The target is a carrier domain-containing protein, or possibly one domain of it: MWDPQFEQILRDYLPFLSADEPLTEDINLREHGLDSLAMVELLANLENAFAVRFVDEALKLETFQSPGVLWSTLSGLTAANA

The binder is a nanobody, numbered straight along its chain, and it starts as: QVQLVESGGGSAQPGGSLRLSCAVSGSIASDSVMGWFRQAPGKQRELVARIFIASGGTNYADSVKGRFTISRDNGWNTVYLQSNSLKPEDSAVYYCNVLQLDEELERFLRYWGQGTQVTVSS

Here is the predicted structure of the unmutated complex.
């Protein structure tokens, strides 16, 4: 289960996911409207909101394949800052 | 191949202002995010401000909101940071940054300049 702020930010980039559809860990983000522009902006907004910087393996495109992968990566980065 | 050169750093008194510039050479993708980060001695590099090239949106660190303004020159590939009401805690090396996606490499690429020193007297 992820931080509610993560879901709030991520939903802003998924125009094809309705507000009443659950954001599940396995949905394909690209199929729900996360295009190349949106991915760069989403990465930057998550860095700002969670006070982290995506580095190394986190900078792979596959990091943005699903909410589960993205959250796992992000929470790993926040733990490393502690 | 993106190269970034910062300028405009220097010394200021508390309450003073500096305008930092970042000259960009090479191609910037329209979906890039540009910004300024800073690093004080013994600290991690931290976000100061971002500007999203496509949308024109901006982000600011809480510590600089209301004092710093990021902007872009439409005629040139230059990004500015107008830094007002400077405090001693703003002293750091300021780095320009570009973030963009390379779909052929399937990676996000992050480019940094060499930095410009800002020193605010205590």

The site is mostly helical. Its hydrophobic side chains include Leu37, Met39, Val40, Leu43, Leu59, Leu61 and Phe64, with Ser36, Glu41 and Glu47 nearby and Arg53, Phe54 and Asp56 in loops. The nanobody meets it mainly with its three binding loops, CDR1, CDR2 and CDR3. Every structure and outcome we discuss is a computed prediction, and none is a laboratory measurement.

We begin with Phe52→Gly + Leu99→Glu + Arg107→Ala, which is predicted to bind far more loosely than the starting design. Originally, Phe52 in CDR2 lies against the target's Glu41, Ala44 and Asn45. In CDR3, Leu99 rests on the target's Val40 and Leu43, and Arg107 hydrogen-bonds to its Asp56 backbone. The variant has no reliable placement on the target. Removing a ring, putting charge on a greasy surface and deleting a hydrogen bond could each hurt, and we cannot separate them.

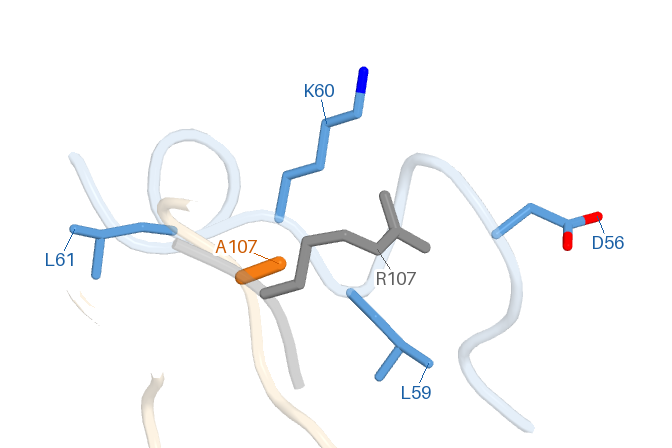
Arg107→Ala near the target's Asp56, Leu59, Lys60 and Leu61, with the old side chain gray, the new one orange and target residues blue. Throughout, dashed lines are the polar contacts of just the one model drawn; only those that persist from model to model count as bonds in the text.

Versus the starting design, the Ser55→His variant is predicted to be the stronger binder. Serine at this CDR2 position only grazes the target's Glu41, while histidine hydrogen-bonds to it. The longer side chain plausibly brings a donor within easier reach of the carboxylate. We carry His55 forward.

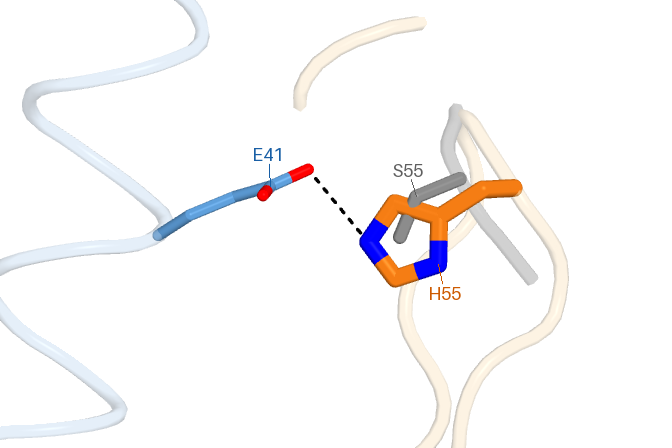
Ser55→His beside the target's Glu41.

The computed binding call for Glu106→Asn is essentially no change. Both versions of this CDR3 residue lie against the target's Leu61 and make a backbone-to-backbone hydrogen bond with it. That bond needs no particular side chain, and the charge seems dispensable. We keep Glu106.

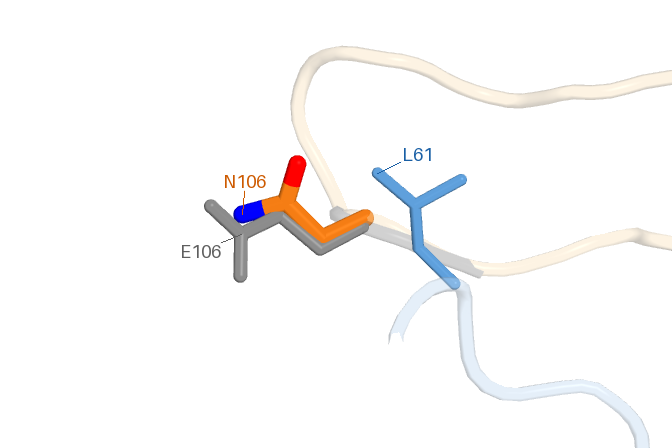
Glu106→Asn beside the target's Leu61.

When Asp31→Asn + Val33→Ala + Phe52→Tyr is applied, predicted binding strengthens. In CDR1, position 31 stays against the target's Leu37 but sheds its charge, and Ala33 merely brushes the target's Val40, where valine covered Val40 and Ala44. Tyr52 keeps the contact with the target's Glu41 and lets go of Ala44, while the binder's His55 settles against Glu41 too. Less negative charge may suit this acidic target, but no single replacement can take the credit. All three enter the best design so far.

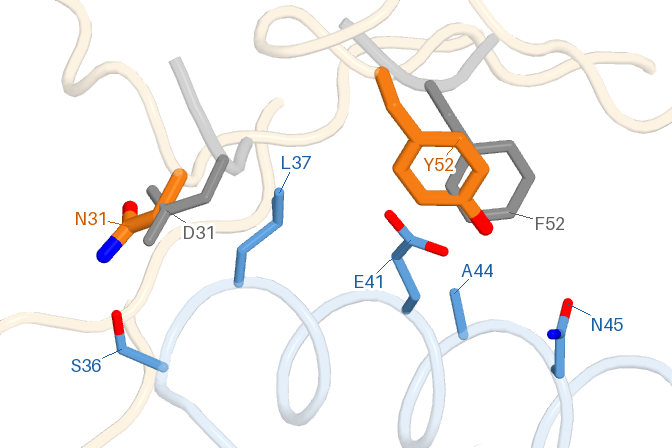
Phe52→Tyr + Asp31→Asn, with the target's Ser36, Leu37, Glu41, Ala44 and Asn45.

With Ala29→Ser, predicted binding is about on par with the best design so far. Neither residue at this CDR1 position has a lasting contact with the target, so the hydroxyl has no evident partner there. Ala29 stays.

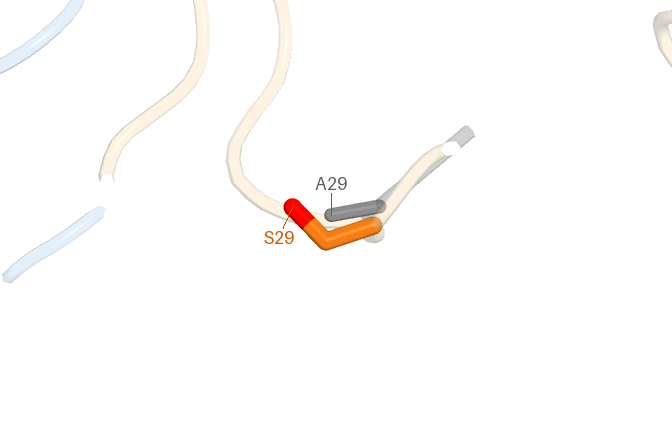
Ala29→Ser, with no target residue near enough to draw.

Versus the best design so far, Phe108→His is predicted to give the weaker binder. In CDR3, Phe108 sits among the target's Met39, Val40, Leu43, Leu59 and Phe64, and its backbone pairs with that of Leu59. Histidine keeps all this and even adds a hydrogen bond to the same backbone. The likely trouble is burying a polar ring in a hydrophobic pocket, at a cost the new bond does not repay. We keep phenylalanine.

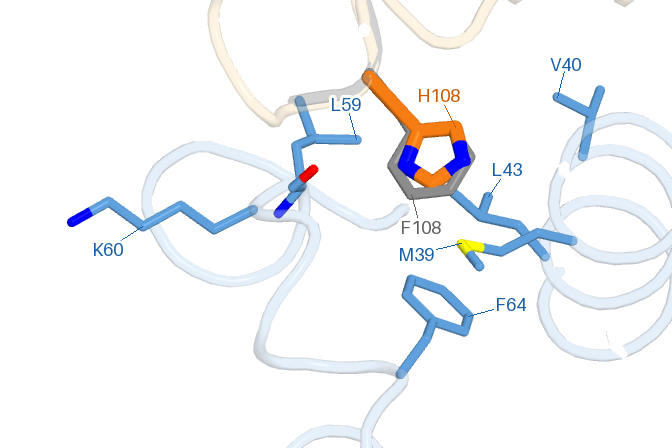
Phe108→His among the target's Met39, Val40, Leu43, Leu59, Lys60 and Phe64.

The computed call for Tyr52→Arg is a large loss. Arginine still lies against the target's Glu41 and now forms a salt bridge with it, but the binder's His55 loses its hold on that glutamate, hydrogen bond included. Arginine may be competing for the same partner, or may fit less well than a flat ring. A new salt bridge need not improve an interface, and Tyr52 stays.

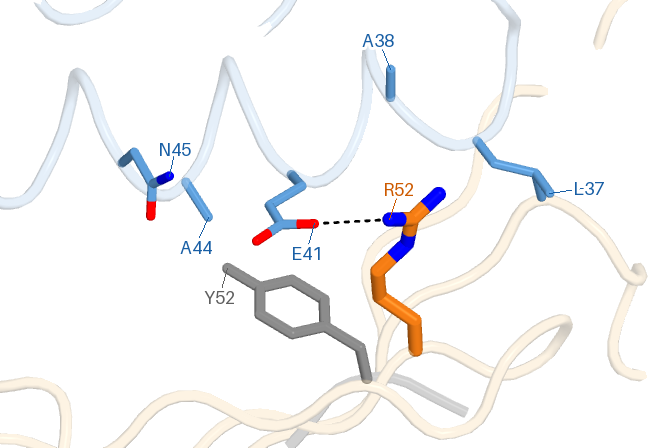
Tyr52→Arg, with the target's Leu37, Glu41, Ala44 and Asn45.

When Leu99→Asn is applied, modelled binding weakens. Leucine rests on the target's Val40, which asparagine hardly reaches. Elsewhere in CDR3, Arg110 loses its hydrogen bond to the target's Phe54 backbone. A polar amide is probably a poor cover for this hydrophobic spot, so we retain leucine.

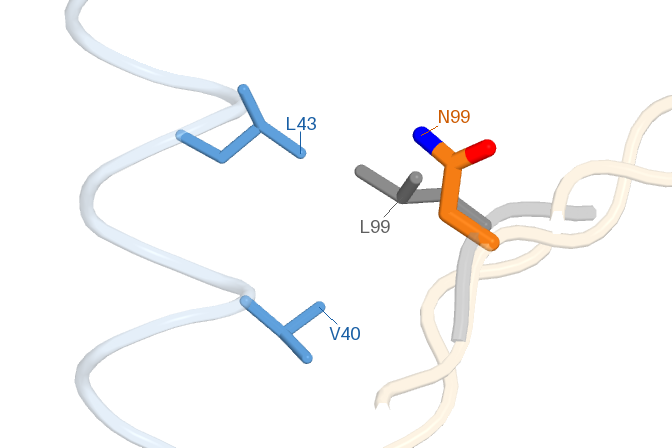
Leu99→Asn near the target's Val40 and Leu43.

Next is Asn31→Asp + Ser32→Ala + His55→Ser, predicted to bind more loosely than the best design so far. Asp31 stays on the target's Leu37 and gains a hydrogen bond to its Ser36, while Ala32 just skims its Val40. Ser55 manages a hydrogen bond to the target's Glu41 here, but lacks histidine's packing against it. Undoing His55 fits our earlier result, although the restored charge or Ala32 could also contribute. We adopt none of them.

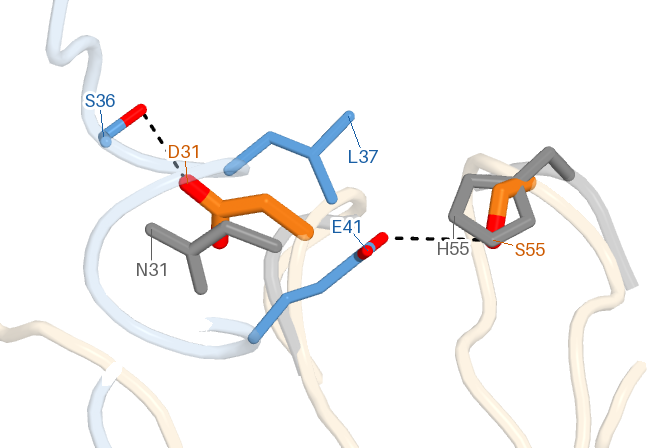
Asn31→Asp + His55→Ser, with the target's Ser36, Leu37 and Glu41.

The Ile53→Val variant is predicted to bind about as well as the best design so far. This CDR2 position makes no consistent contact with the target before or after, so trimming a carbon appears to matter little. Ile53 remains.

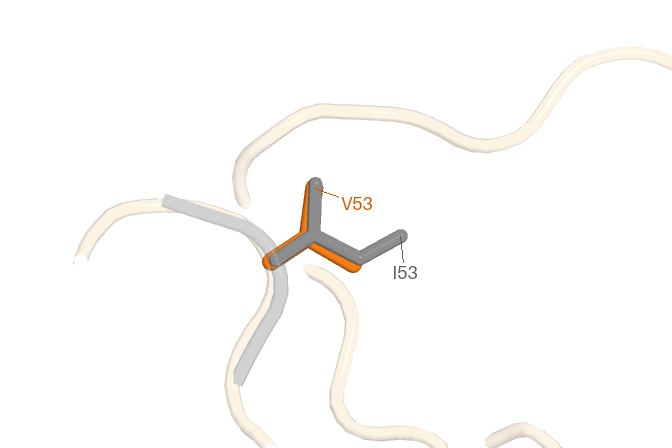
Ile53→Val, with no target residue close enough to appear.

For Tyr52→Lys, the predicted call is a large loss. Lysine lies against the target's Glu41 as tyrosine does, but forms no salt bridge. This time the binder's His55 keeps its hydrogen bond, though it no longer packs on Glu41. Competition for that bond therefore cannot explain both basic residues, and losing the aromatic ring is the simpler inference. We stay with tyrosine.

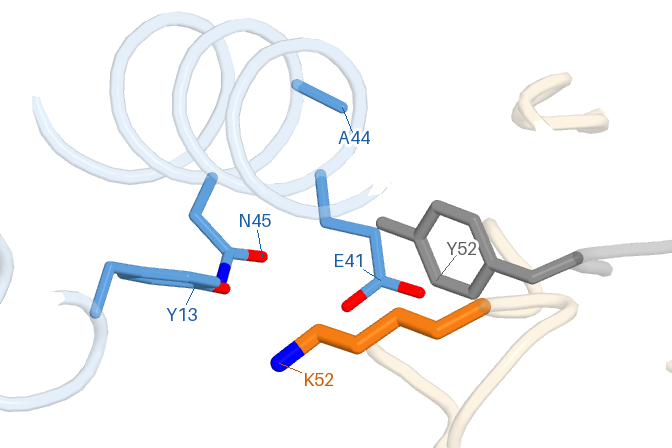
Tyr52→Lys, with the target's Tyr13, Glu41, Ala44 and Asn45.

With Ser30→Thr + Asn31→Pro + Asn59→Arg, binding is expected to weaken sharply. Both CDR1 positions come away from the target's Leu37, while Arg59 in CDR2 turns a faint contact with the target's Asn45 into a hydrogen bond. The binder's Leu99 slides from the target's Val40 to Leu43, and its Arg110 releases the target's Phe54 backbone. Proline may reshape CDR1 and shift the binder, though this trial cannot single it out. We set all three aside.

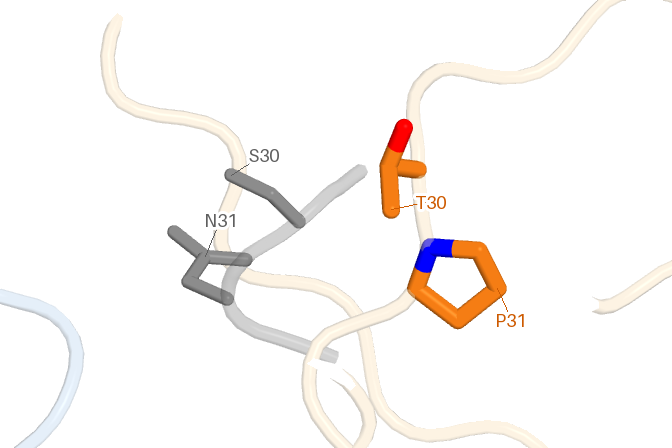
Asn31→Pro + Ser30→Thr, with the old binder laid onto the new pose and no target residue near enough to draw.

Arg50→Lys + Leu99→Ile + Arg107→Lys is predicted to be far looser than the best design so far. Lys50 in CDR2 keeps arginine's contact with the target's Ala44 but misses its salt bridge to Glu47. Ile99 rests on the target's Leu43 instead of Val40. Lys107 gives up the hydrogen bond to the target's Asp56 backbone and only brushes Leu59, Lys60 and Leu61. Each replacement looks conservative, yet together they suggest that reach and shape matter beyond charge and greasiness. None is kept.

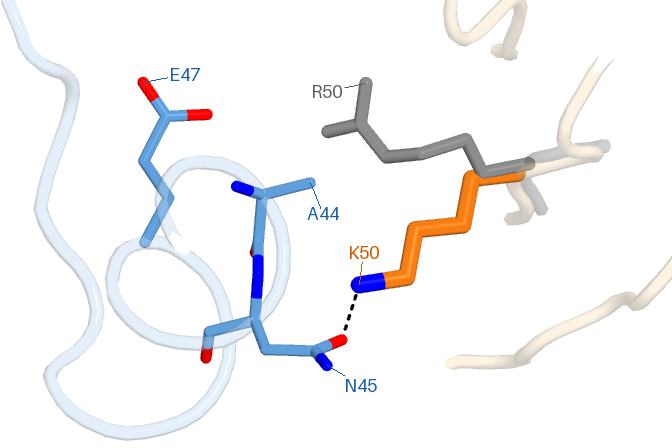
Arg50→Lys near the target's Ala44, Asn45 and Glu47.

Versus the best design so far, Glu106→Trp is predicted to give a much weaker binder. Tryptophan preserves both the backbone hydrogen bond and the packing with the target's Leu61, so the contacts do not explain the drop. Since asparagine is tolerated, bulk or hydrophobicity is a likelier cause than the lost charge. Glu106 stays.

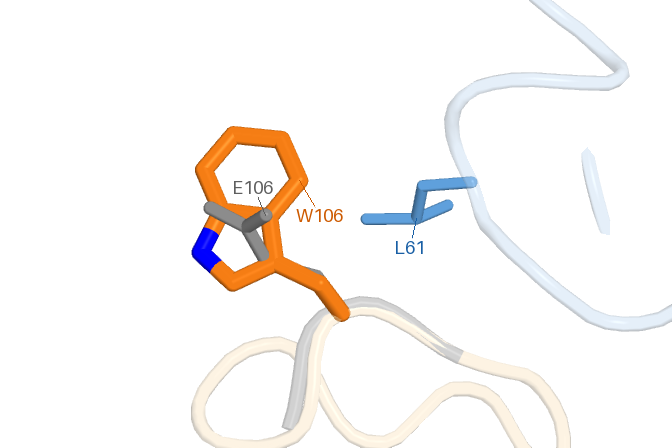
Glu106→Trp beside the target's Leu61.

The computed call for Asn31→Ile + Tyr52→His + His55→Leu is a large loss. Ile31 drops the contact with the target's Leu37. His52 and Leu55 both lie against the target's Glu41, but leucine cannot supply the hydrogen bond that His55 makes. The binder's Arg110 also loses its bond to the target's Phe54 backbone. Several plausible costs arrive together, and we keep none of these replacements.

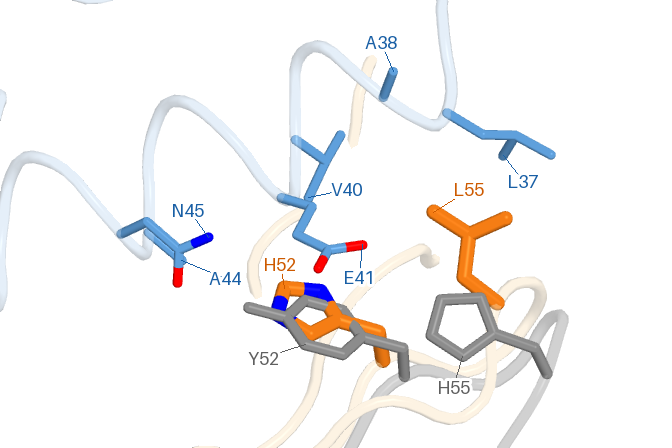
Tyr52→His + His55→Leu, with the target's Leu37, Val40, Glu41, Ala44 and Asn45.

When Phe108→Trp is applied, predicted binding weakens greatly. Tryptophan still meets the target's Met39, Leu43, Leu59 and Phe64 and keeps the backbone bond to Leu59, but it loses Val40. The larger ring probably cannot seat itself as phenylalanine does. Together with histidine, this suggests a pocket selective for both size and polarity. Phe108 stays.

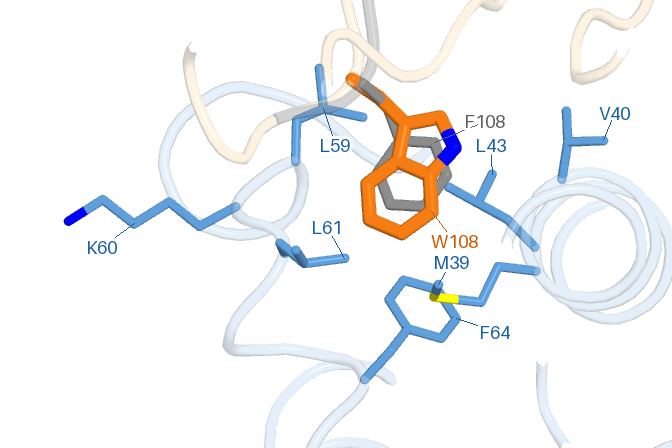
Phe108→Trp among the target's Met39, Val40, Leu43, Leu59, Lys60, Leu61 and Phe64.

With Tyr52→Glu, the binder is predicted to be far looser than the best design so far. The new carboxylate sits against the target's Glu41, bringing like charges together. Repulsion may add to the cost, but positive residues also fare badly here, so the common thread appears to be exchanging a neutral ring for a charged, flexible chain. We keep Tyr52.

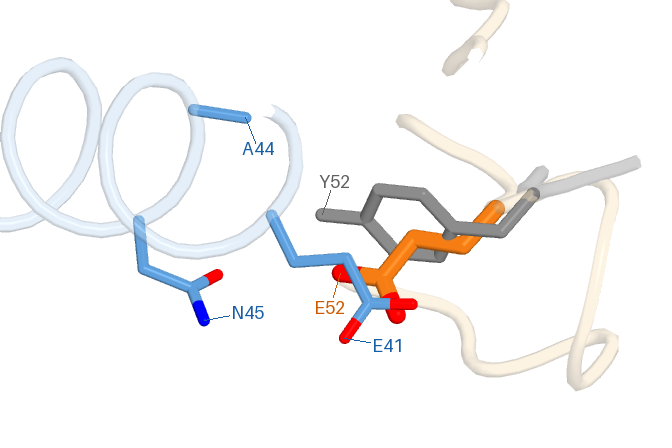
Tyr52→Glu, with the target's Glu41, Ala44 and Asn45.

Versus the best design so far, Leu101→Ala is predicted to give the stronger binder. Leucine at this CDR3 position presses on the target's Ser36, Met39 and Leu61, whereas alanine only grazes Ser36, Val40 and Leu61. Its neighbors then find new partners. The binder's Asn31 settles against the target's Ser36 and hydrogen-bonds to it, and the binder's Glu103 trades its own bond to Ser36 for a salt bridge with the target's Arg30. Removing bulk may make room for this arrangement. We carry Ala101 forward.

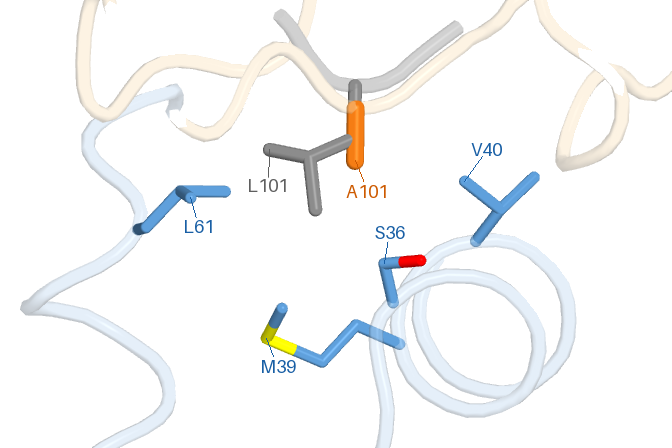
Leu101→Ala, with the target's Ser36, Met39, Val40 and Leu61.

That gives us the best design overall, with Asp31→Asn + Val33→Ala + Phe52→Tyr + Ser55→His + Leu101→Ala. It is predicted to bind far better than the starting design, and its interface is modelled with confidence.

Its sequence is: QVQLVESGGGSAQPGGSLRLSCAVSGSIASNSAMGWFRQAPGKQRELVARIYIAHGGTNYADSVKGRFTISRDNGWNTVYLQSNSLKPEDSAVYYCNVLQADEELERFLRYWGQGTQVTVSS

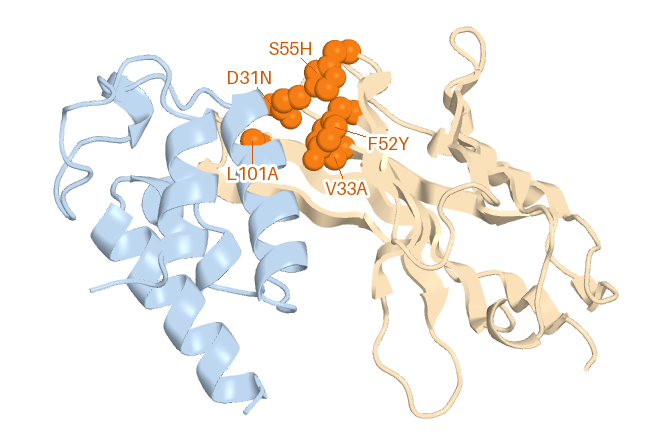
The whole final complex, with the target pale blue, the binder pale orange and the side chains that differ from the start as orange spheres.

So what does this target want? The predictions favor a hydrophobic anchor in CDR3, with phenylalanine at binder position 108 filling the pocket around the target's Met39, Leu43, Leu59 and Phe64, and leucine at 99 covering its Val40. Beside the target's Glu41, they favor a neutral aromatic ring at binder position 52 and a hydrogen-bonding histidine at 55. Near its Ser36, they favor a small residue at binder position 101, with Asn31 and Glu103 making polar contacts.

Around that core, the binder's positions 106 and 108 pair with the target's backbone, Arg107 reaches the target's Asp56 backbone, and Arg110 engages its Glu47, Arg53 and Phe54. These arginines and Arg50 look worth keeping, although none is tested alone. The predictions disfavor charge of either sign at binder position 52, a polar residue at 99, a more polar or larger ring at 108, and tryptophan at 106. Here they reward a side chain that fits its surroundings more consistently than one that simply adds a bond or bulk.